Biochemist: How does a nanobody grip a mostly helical surface where small alanines sit among bulky hydrophobic residues and acidic groups? That is the problem at this site on Cmr5, a bacterial CRISPR type III-B protein.

The target sequence: MRTLDQIRAEFAWKRISEHAATLLAEAQRQDEKKAEKQAAKEFEKYAKLAKGVPALVMSNGLLQTLAFLEAKGQKNPEHARLLEDIRSWLVGRDALVLPAQTHNFQQAMTALVGMDTLSYQRATEETQAILRWIRQLADTL

The starting nanobody: QVQLVESGGGLVQAGGSLRLSCAASGFTYPILIEAWYRQAPGKEREWVAAIYRIKGTTKYADSVKGRFTISRDNAKNTVYLQMNSLKPEDTAVYYCYVQDVGQYWGQGTQVTVSA

Structure prediction before any mutation:
């Protein structure tokens, strides 16, 4: 039997590795010679974002942070990806924070806005817990 | 169906050189991290060198800095360890490690450095 924190680490590792590998594969299709530099450049945006978002959750709260990621994600793929990683974790059967049918930002916001205080505090704590792994593991690639 | 094929080990006198190779095939995703580890008799497996393709860096254990060079050939999907100025304490089984989304180990290749 594994702890929830071990499961969080596995989830973050898989999401981060898939993201980095996808960026490298996409860059290779564009320009094989420059692929590693281009993928590194794009992944650095994600890694830097992940380092800063925990503080933003602490200072501005979960709802405002998710709204920020959604708004920026319209033009910045790394913001959209990090939001997707957070939502995917919170919807998952291990976290049990959001309803299983939460497929997008609007549904996530509806669920979060409707939570009682304890549920919202748990959602915030769980977001911080998964972000801790995301930011640390991003540095291992 | 993932395969790692190691080669290049053998017996060499102190001060000599060897180049280890690890040819990778069967990966679905691009490889992100490649490394060499070694294990001497009666000791734990230790990290030697790594390529971090996303960061664009190579790193080395202090014991091999300046003597060993890790590199890759993208066309052959092969990672190398050039080992120069070999010492008897470099004697070990050397293992290739490769990471895409999963983690994979080679079977190992023996390097023996005689005094």
């Amino acid at each position: 039997m594994r702890t929830l924190d071990q499961i969080r680490a596995e989830f973050a590792w898989k999401r981060i590795s898939e993201h980095a590998a996808t960026l490298l594969a996409e860059a290779q299709r564009q320009d094989e010679k420059k692929a590693e530099k281009q993928a590194a450049k794009e992944f650095e945006k994600y890694a830097k974002l992940a380092k800063g978002v925990p503080a933003l959750v602490m200072s501005n709260g979960l709802l405002q942070t998710l709204a920020f990621l959604e708004a920026k994600g319209q033009k910045n793929p790394e913001h959209a990806r990090l939001l997707e990683d957070i939502r995917s974790w919170l919807v998952g059967r291990d976290a049990l924070v959001l309803p299983a049918q939460t497929h997008n930002f609007q549904q996530a916001m509806t669920a979060l806005v409707g939570m009682d205080t304890l549920s919202y505090q748990r959602a915030t704590e769980e977001t911080q817990a998964i972000l801790r792994w995301i930011r640390q593991l991003a540095d291992t690639l | 169906q993932v395969q790692l094929v190691e080669s290049g080990g053998g017996l060499v006198q102190a001060g000599g050189s060897l180049r280890l190779s690890c040819a990778a095939s069967g990966f679905t995703y691009p490889i992100l991290i490649e490394a060499w580890y070694r294990q001497a008799p009666g000791k734990e497996r230790e990290w030697v060198a790594a390529i971090y393709r996303i960061k664009g860096t190579t790193k080395y254990a202090d014991s091999v800095k300046g003597r060993f060079t890790i590199s890759r050939d993208n066309a052959k999907n092969t990672v190398y360890l050039q080992m120069n100025s070999l010492k008897p304490e470099d004697t070990a089984v050397y293992y290739c490690y490769v990471q895409d989304v999963g983690q994979y180990w080679g079977q190992g290749t023996q390097v023996t450095v005689s005094a």

Structural biologist: Every structure and binding outcome we discuss is a prediction from a model, not a measurement. Numbering runs sequentially along each chain, not by an antibody scheme. All edits are in the nanobody, and each design is compared with the parent, the best so far.

Biochemist: What do Y52S and K55N do together in CDR2?

Structural biologist: The design is predicted to bind far worse, and no reliable pose emerges. In the parent, Y52 only grazes the target's T140 and L141, while K55 hydrogen-bonds to the backbone of D139 and rests on L141. Asparagine may be too short for that job, though the edits aren't separated.

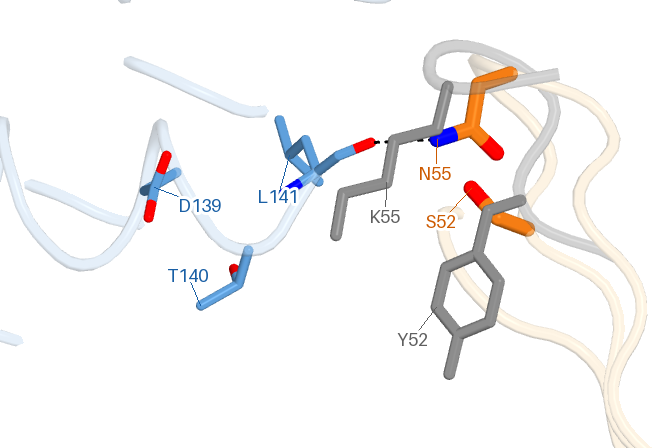
K55N and Y52S near the target's D139, T140 and L141, with old side chains gray, new ones orange and target residues blue. Dashes in these pictures mark polar contacts in a single prediction; the text counts only contacts that most of the models share.

Biochemist: And Y52R with Q103M in CDR3?

Structural biologist: The modelled interaction is about unchanged, so the parent stays. R52 brushes the target's T140 and L141 as tyrosine does, and M103 gives up glutamine's faint touch on W13. Neither position seems to bear much load here.

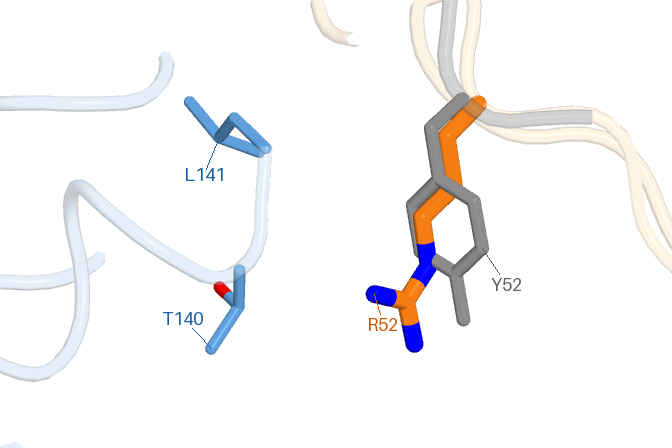
Y52R beside the target's T140 and L141.

Biochemist: What about I54L in CDR2?

Structural biologist: It is predicted to bind better and becomes the parent. Isoleucine lies against the target's A20, F43 and L141; leucine keeps the first two and trades L141 for A39 and A40. Branching one carbon farther from the backbone probably fits this hydrophobic patch more comfortably.

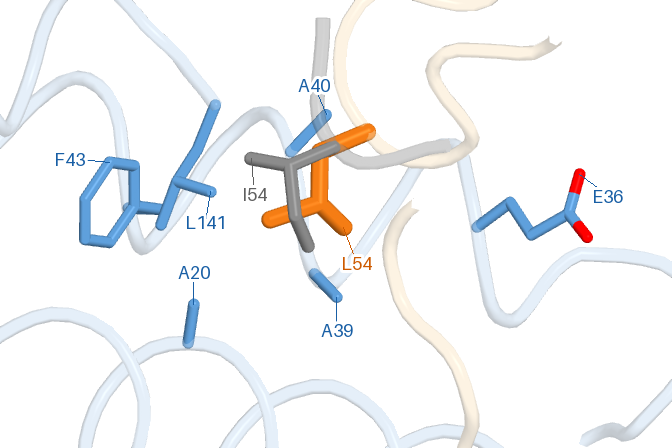
I54L among the target's A20, A39, A40, F43 and L141.

Biochemist: How do Y29N and P30A fare in CDR1?

Structural biologist: The modelled interaction gets weaker. Y29 sits against the target's A21, which asparagine hardly reaches. P30 covers A21, L24 and A25, whereas alanine misses A25, and the binder's L54 also loses A40. Less nonpolar surface or a looser loop without proline could explain it.

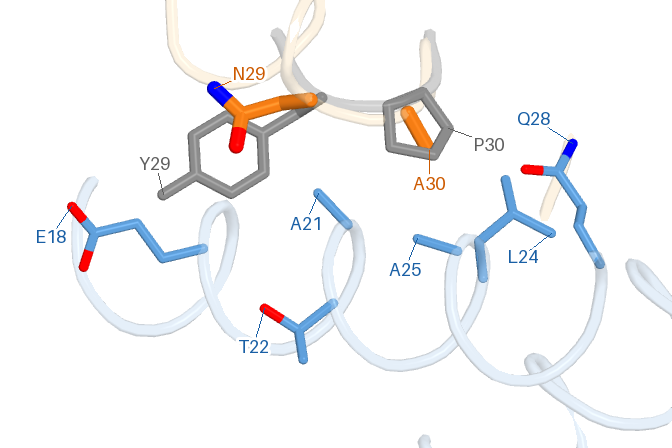
P30A and Y29N by the target's A21, L24 and A25.

Biochemist: What happens with K55Y alone?

Structural biologist: Predicted binding is far worse, with no dependable placement on the target. A rigid, neutral ring presumably cannot replace lysine's flexible, positive chain, which lies along the target's L141 near the acidic D139.

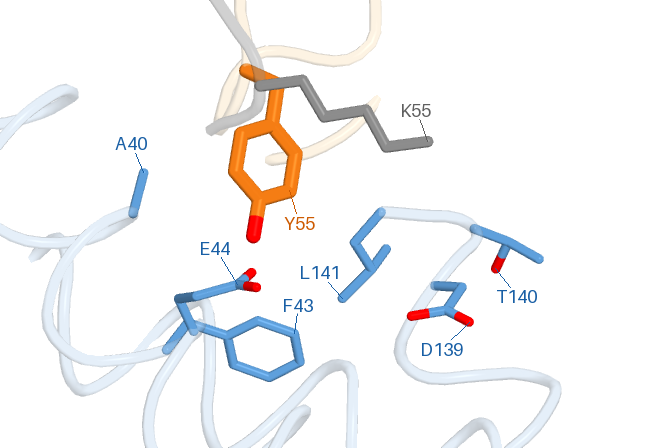
K55Y near the target's D139, T140 and L141.

Biochemist: Suppose L54I comes with D100E in CDR3?

Structural biologist: That design is predicted to bind worse. Isoleucine regains the target's L141 but loses A39, while E100 skims S17 just as aspartate does. I suspect the reversal at 54, given the earlier comparison, but glutamate could contribute.

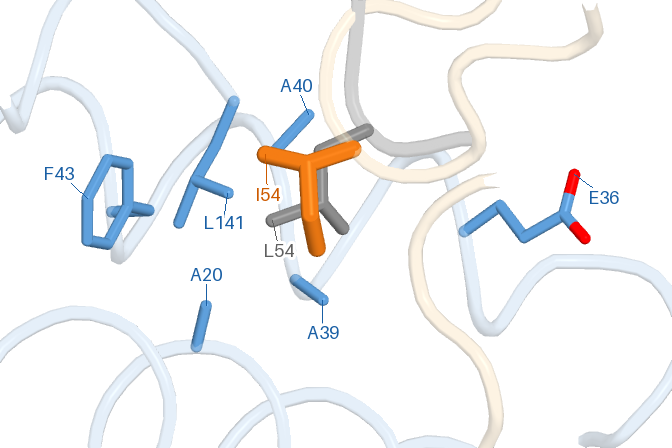
L54I with the target's A20, A39, A40, F43 and L141.

Biochemist: And I31Y in CDR1 with K55G?

Structural biologist: The modelled interaction gets far weaker, and the pose becomes uncertain. I31 has only a glancing contact with the target's L24, whereas glycine removes the whole lysine side chain beside D139 and L141. That fits the other replacements at 55, although tyrosine at 31 may also hurt.

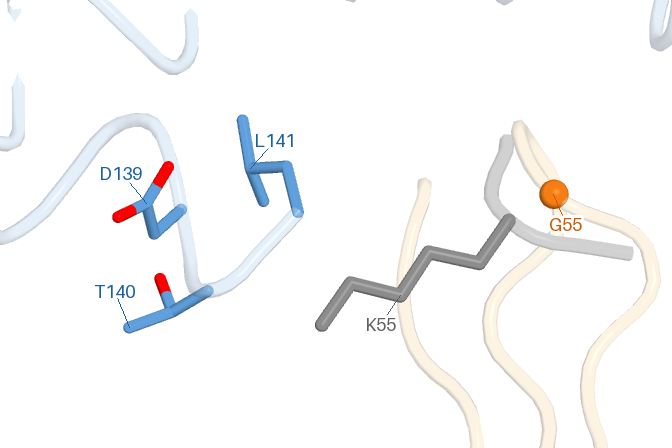
K55G beside the target's D139, T140 and L141.

Biochemist: What comes of Y52M with L54N?

Structural biologist: It is predicted to bind far worse, and the model cannot place it convincingly. Y52's contacts are marginal, but L54 nestles against the target's A20, A39, A40 and F43. An amide there would give up water without finding polar side chains to pair with, making it the likelier culprit.

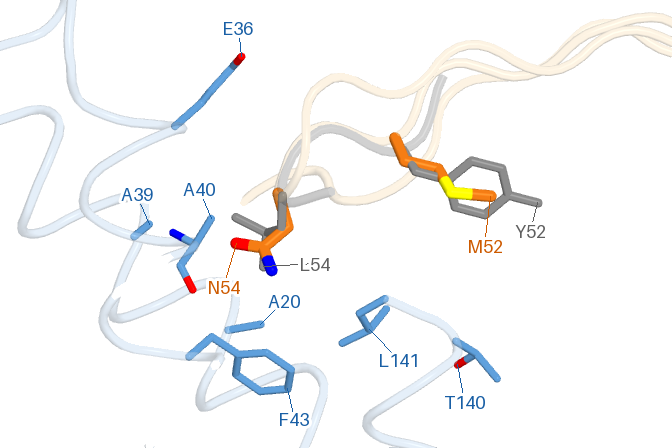
L54N and Y52M, laid onto the parent's pose, near the target's A39, A40, F43, T140 and L141.

Biochemist: How about Y29L?

Structural biologist: Predicted binding stays about level, and the parent keeps its tyrosine. Leucine covers the target's A21 too, and the binder's V101 picks up K14. An aromatic ring seems unnecessary for that contact.

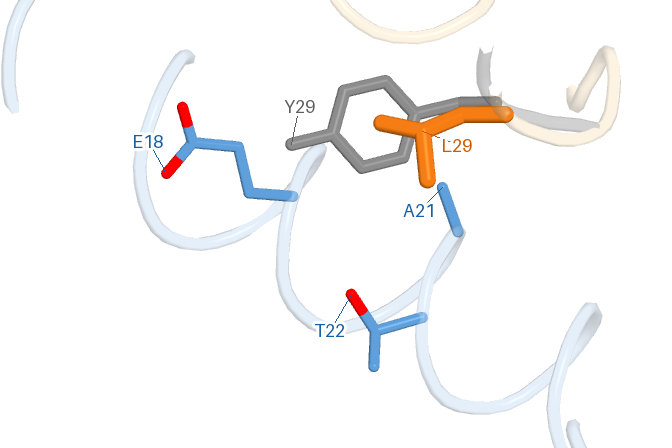
Y29L by the target's E18, A21 and T22.

Biochemist: What does D100T do?

Structural biologist: The modelled interaction gets stronger, making this the parent. Threonine keeps aspartate's light touch on the target's S17 and adds one on A21, while the binder's L54 slips off A20. These contacts explain little. Removing a negative charge near the helix bearing the target's E18 may help.

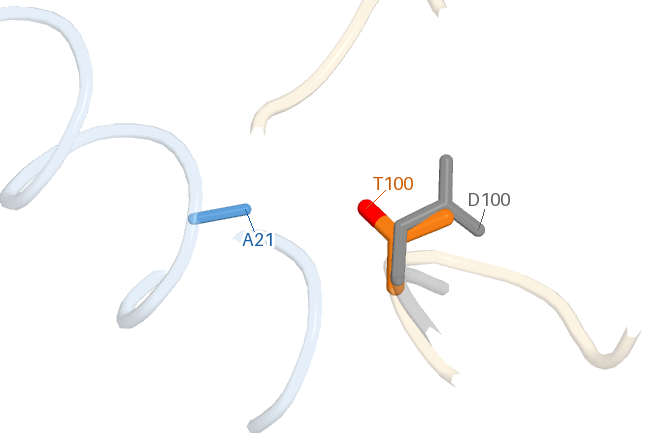
D100T near the target's A21.

Biochemist: And L54I by itself on this parent?

Structural biologist: It is predicted to bind worse. Both isomers contact the target's A40 and F43, but isoleucine takes A20 in place of A39. With no other edit involved, this supports a preference for leucine's shape.

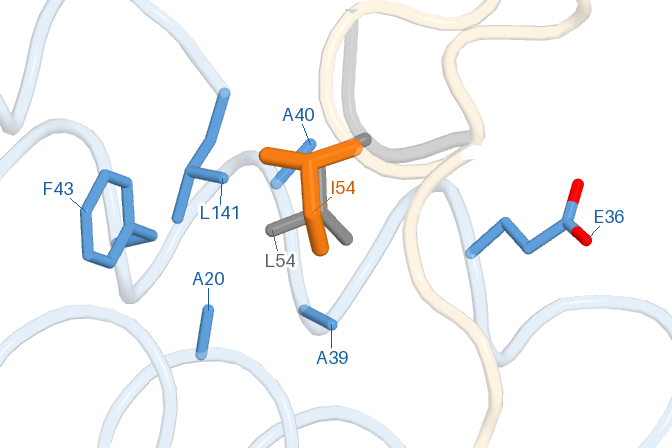
L54I amid the target's A20, A39, A40 and F43.

Biochemist: What about L54F?

Structural biologist: The modelled interaction becomes far weaker. Yet phenylalanine keeps the target's A39, A40 and F43 and adds A20, L24 and L141, while the binder's Q99 gains a hydrogen bond to W13. The contacts alone don't explain the drop; perhaps the ring is too bulky to seat well. Touching more residues need not mean fitting better.

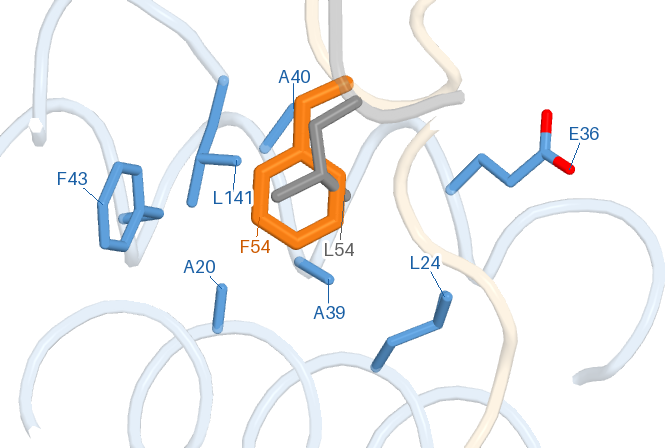
L54F among the target's A20, L24, A39, A40, F43 and L141.

Biochemist: How does I31L with E34D in CDR1 compare?

Structural biologist: This design is predicted to bind better, and both edits carry forward. Residue 31 still just brushes the target's L24, and neither acid at 34 makes a lasting contact with the target. The binder's framework N74, however, gains a hydrogen bond to the target's E36. A subtle loop adjustment is plausible, but neither edit can take the credit alone.

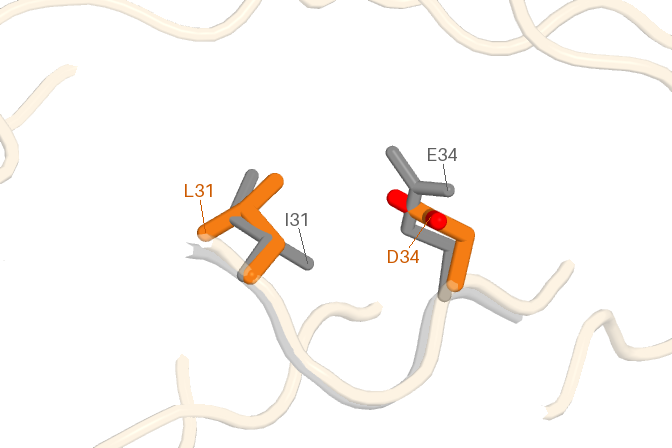
I31L and E34D, with no target residue close enough to be drawn.

Biochemist: What does L32E do in that loop?

Structural biologist: Predicted binding is far worse, with no trustworthy pose. L32 lies against the target's S17, A20, A21 and L141. Burying a carboxylate on that largely nonpolar surface is probably costly.

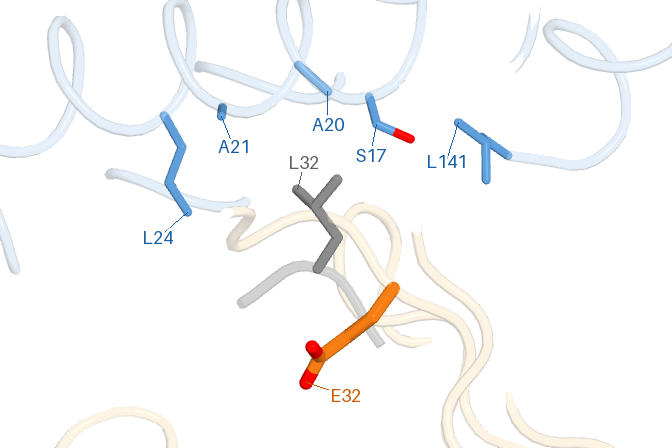
L32E by the target's S17, A20, A21 and L141.

Biochemist: And L32K with V101A in CDR3?

Structural biologist: The modelled interaction gets far weaker, again without a clear pose. Lysine brings a charge to leucine's hydrophobic spot, and alanine trims the valine that leans on the target's E18. Either could matter, though the result fits a dislike of charge at 32.

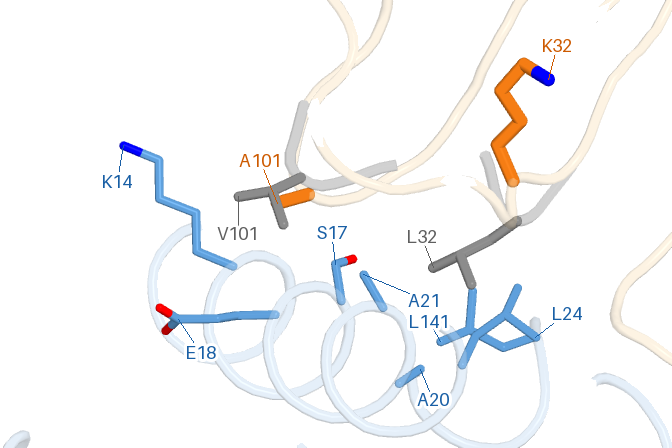
L32K and V101A, laid onto the parent's pose, near the target's S17, E18, A20, A21 and L141.

Biochemist: What about Y52H with R53Y in CDR2?

Structural biologist: It is predicted to bind far worse, and its placement is unresolved. R53 lies against the target's E36 and forms a salt bridge with it, which tyrosine cannot do. Since Y52 only skirts T140 and L141, I suspect the lost charge, but histidine isn't cleared.

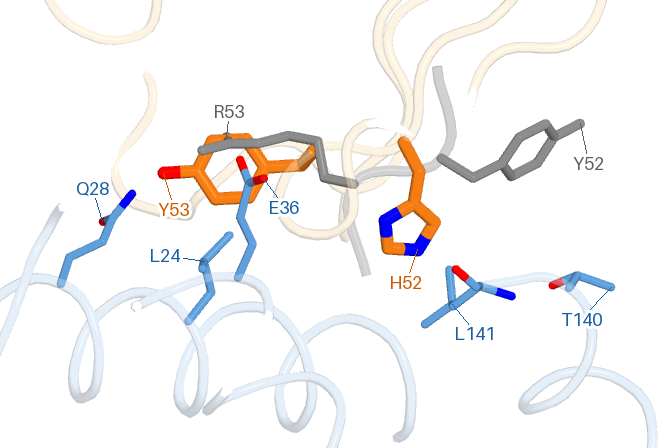
R53Y and Y52H, laid onto the parent's pose, near the target's E36, T140 and L141.

Biochemist: And L32F?

Structural biologist: The modelled interaction is far weaker. Phenylalanine meets the same target residues as leucine, S17, A20, A21 and L141, but the binder's Y29 loses its hydrogen bond to E18, and L54 loses A40. The larger ring may push its neighbours out of position, so size seems to matter at 32 as well as polarity.

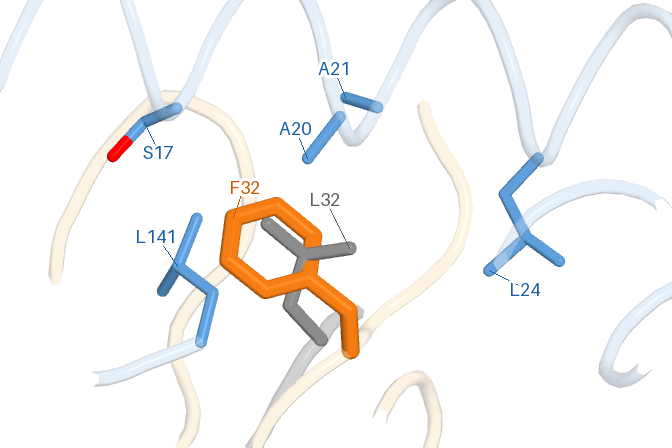
L32F against the target's S17, A20, A21 and L141.

Biochemist: Which design comes out best overall?

Structural biologist: The one carrying I31L, E34D, I54L and D100T. It is predicted to bind far better than the start, with a confidently modelled interface.

Its sequence: QVQLVESGGGLVQAGGSLRLSCAASGFTYPLLIDAWYRQAPGKEREWVAAIYRLKGTTKYADSVKGRFTISRDNAKNTVYLQMNSLKPEDTAVYYCYVQTVGQYWGQGTQVTVSA

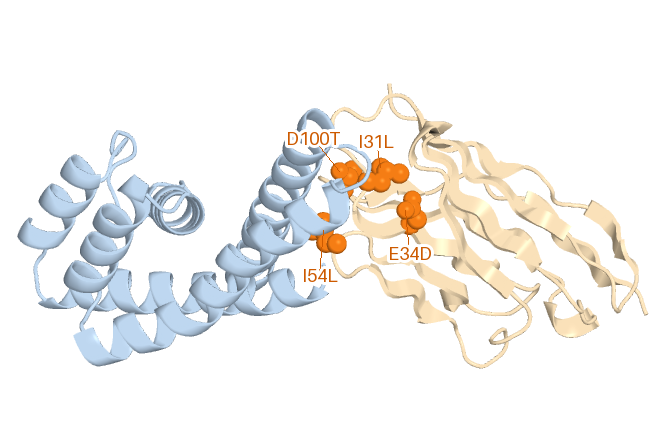
The whole final complex, with the target pale blue, the binder pale orange and side chains that differ from the start as orange spheres.

Biochemist: So what does this target want from a binder?

Structural biologist: The predictions favor medium-sized aliphatic side chains on its hydrophobic patches: the binder's L32 against A20, A21 and L141, and L54 against A39, A40 and F43. Around them, they favor long, positive side chains, with R53 pairing with the target's E36 and K55 beside D139 and L141, though only the lysine is tested alone.

The binder's P30 and Y29 cover the helix around the target's A21, with leucine also tolerated at 29. In support, the binder's N74 hydrogen-bonds to E36, V101 rests on E18, and Q99 and Q103 meet W13. At binder position 100, threonine is favored over an acid, and L31 with D34 is favored as a pair.

The predictions argue against phenylalanine at binder positions 32 and 54, charge at 32, isoleucine and probably polar groups at 54, and giving up the positive side chains at 53 and 55.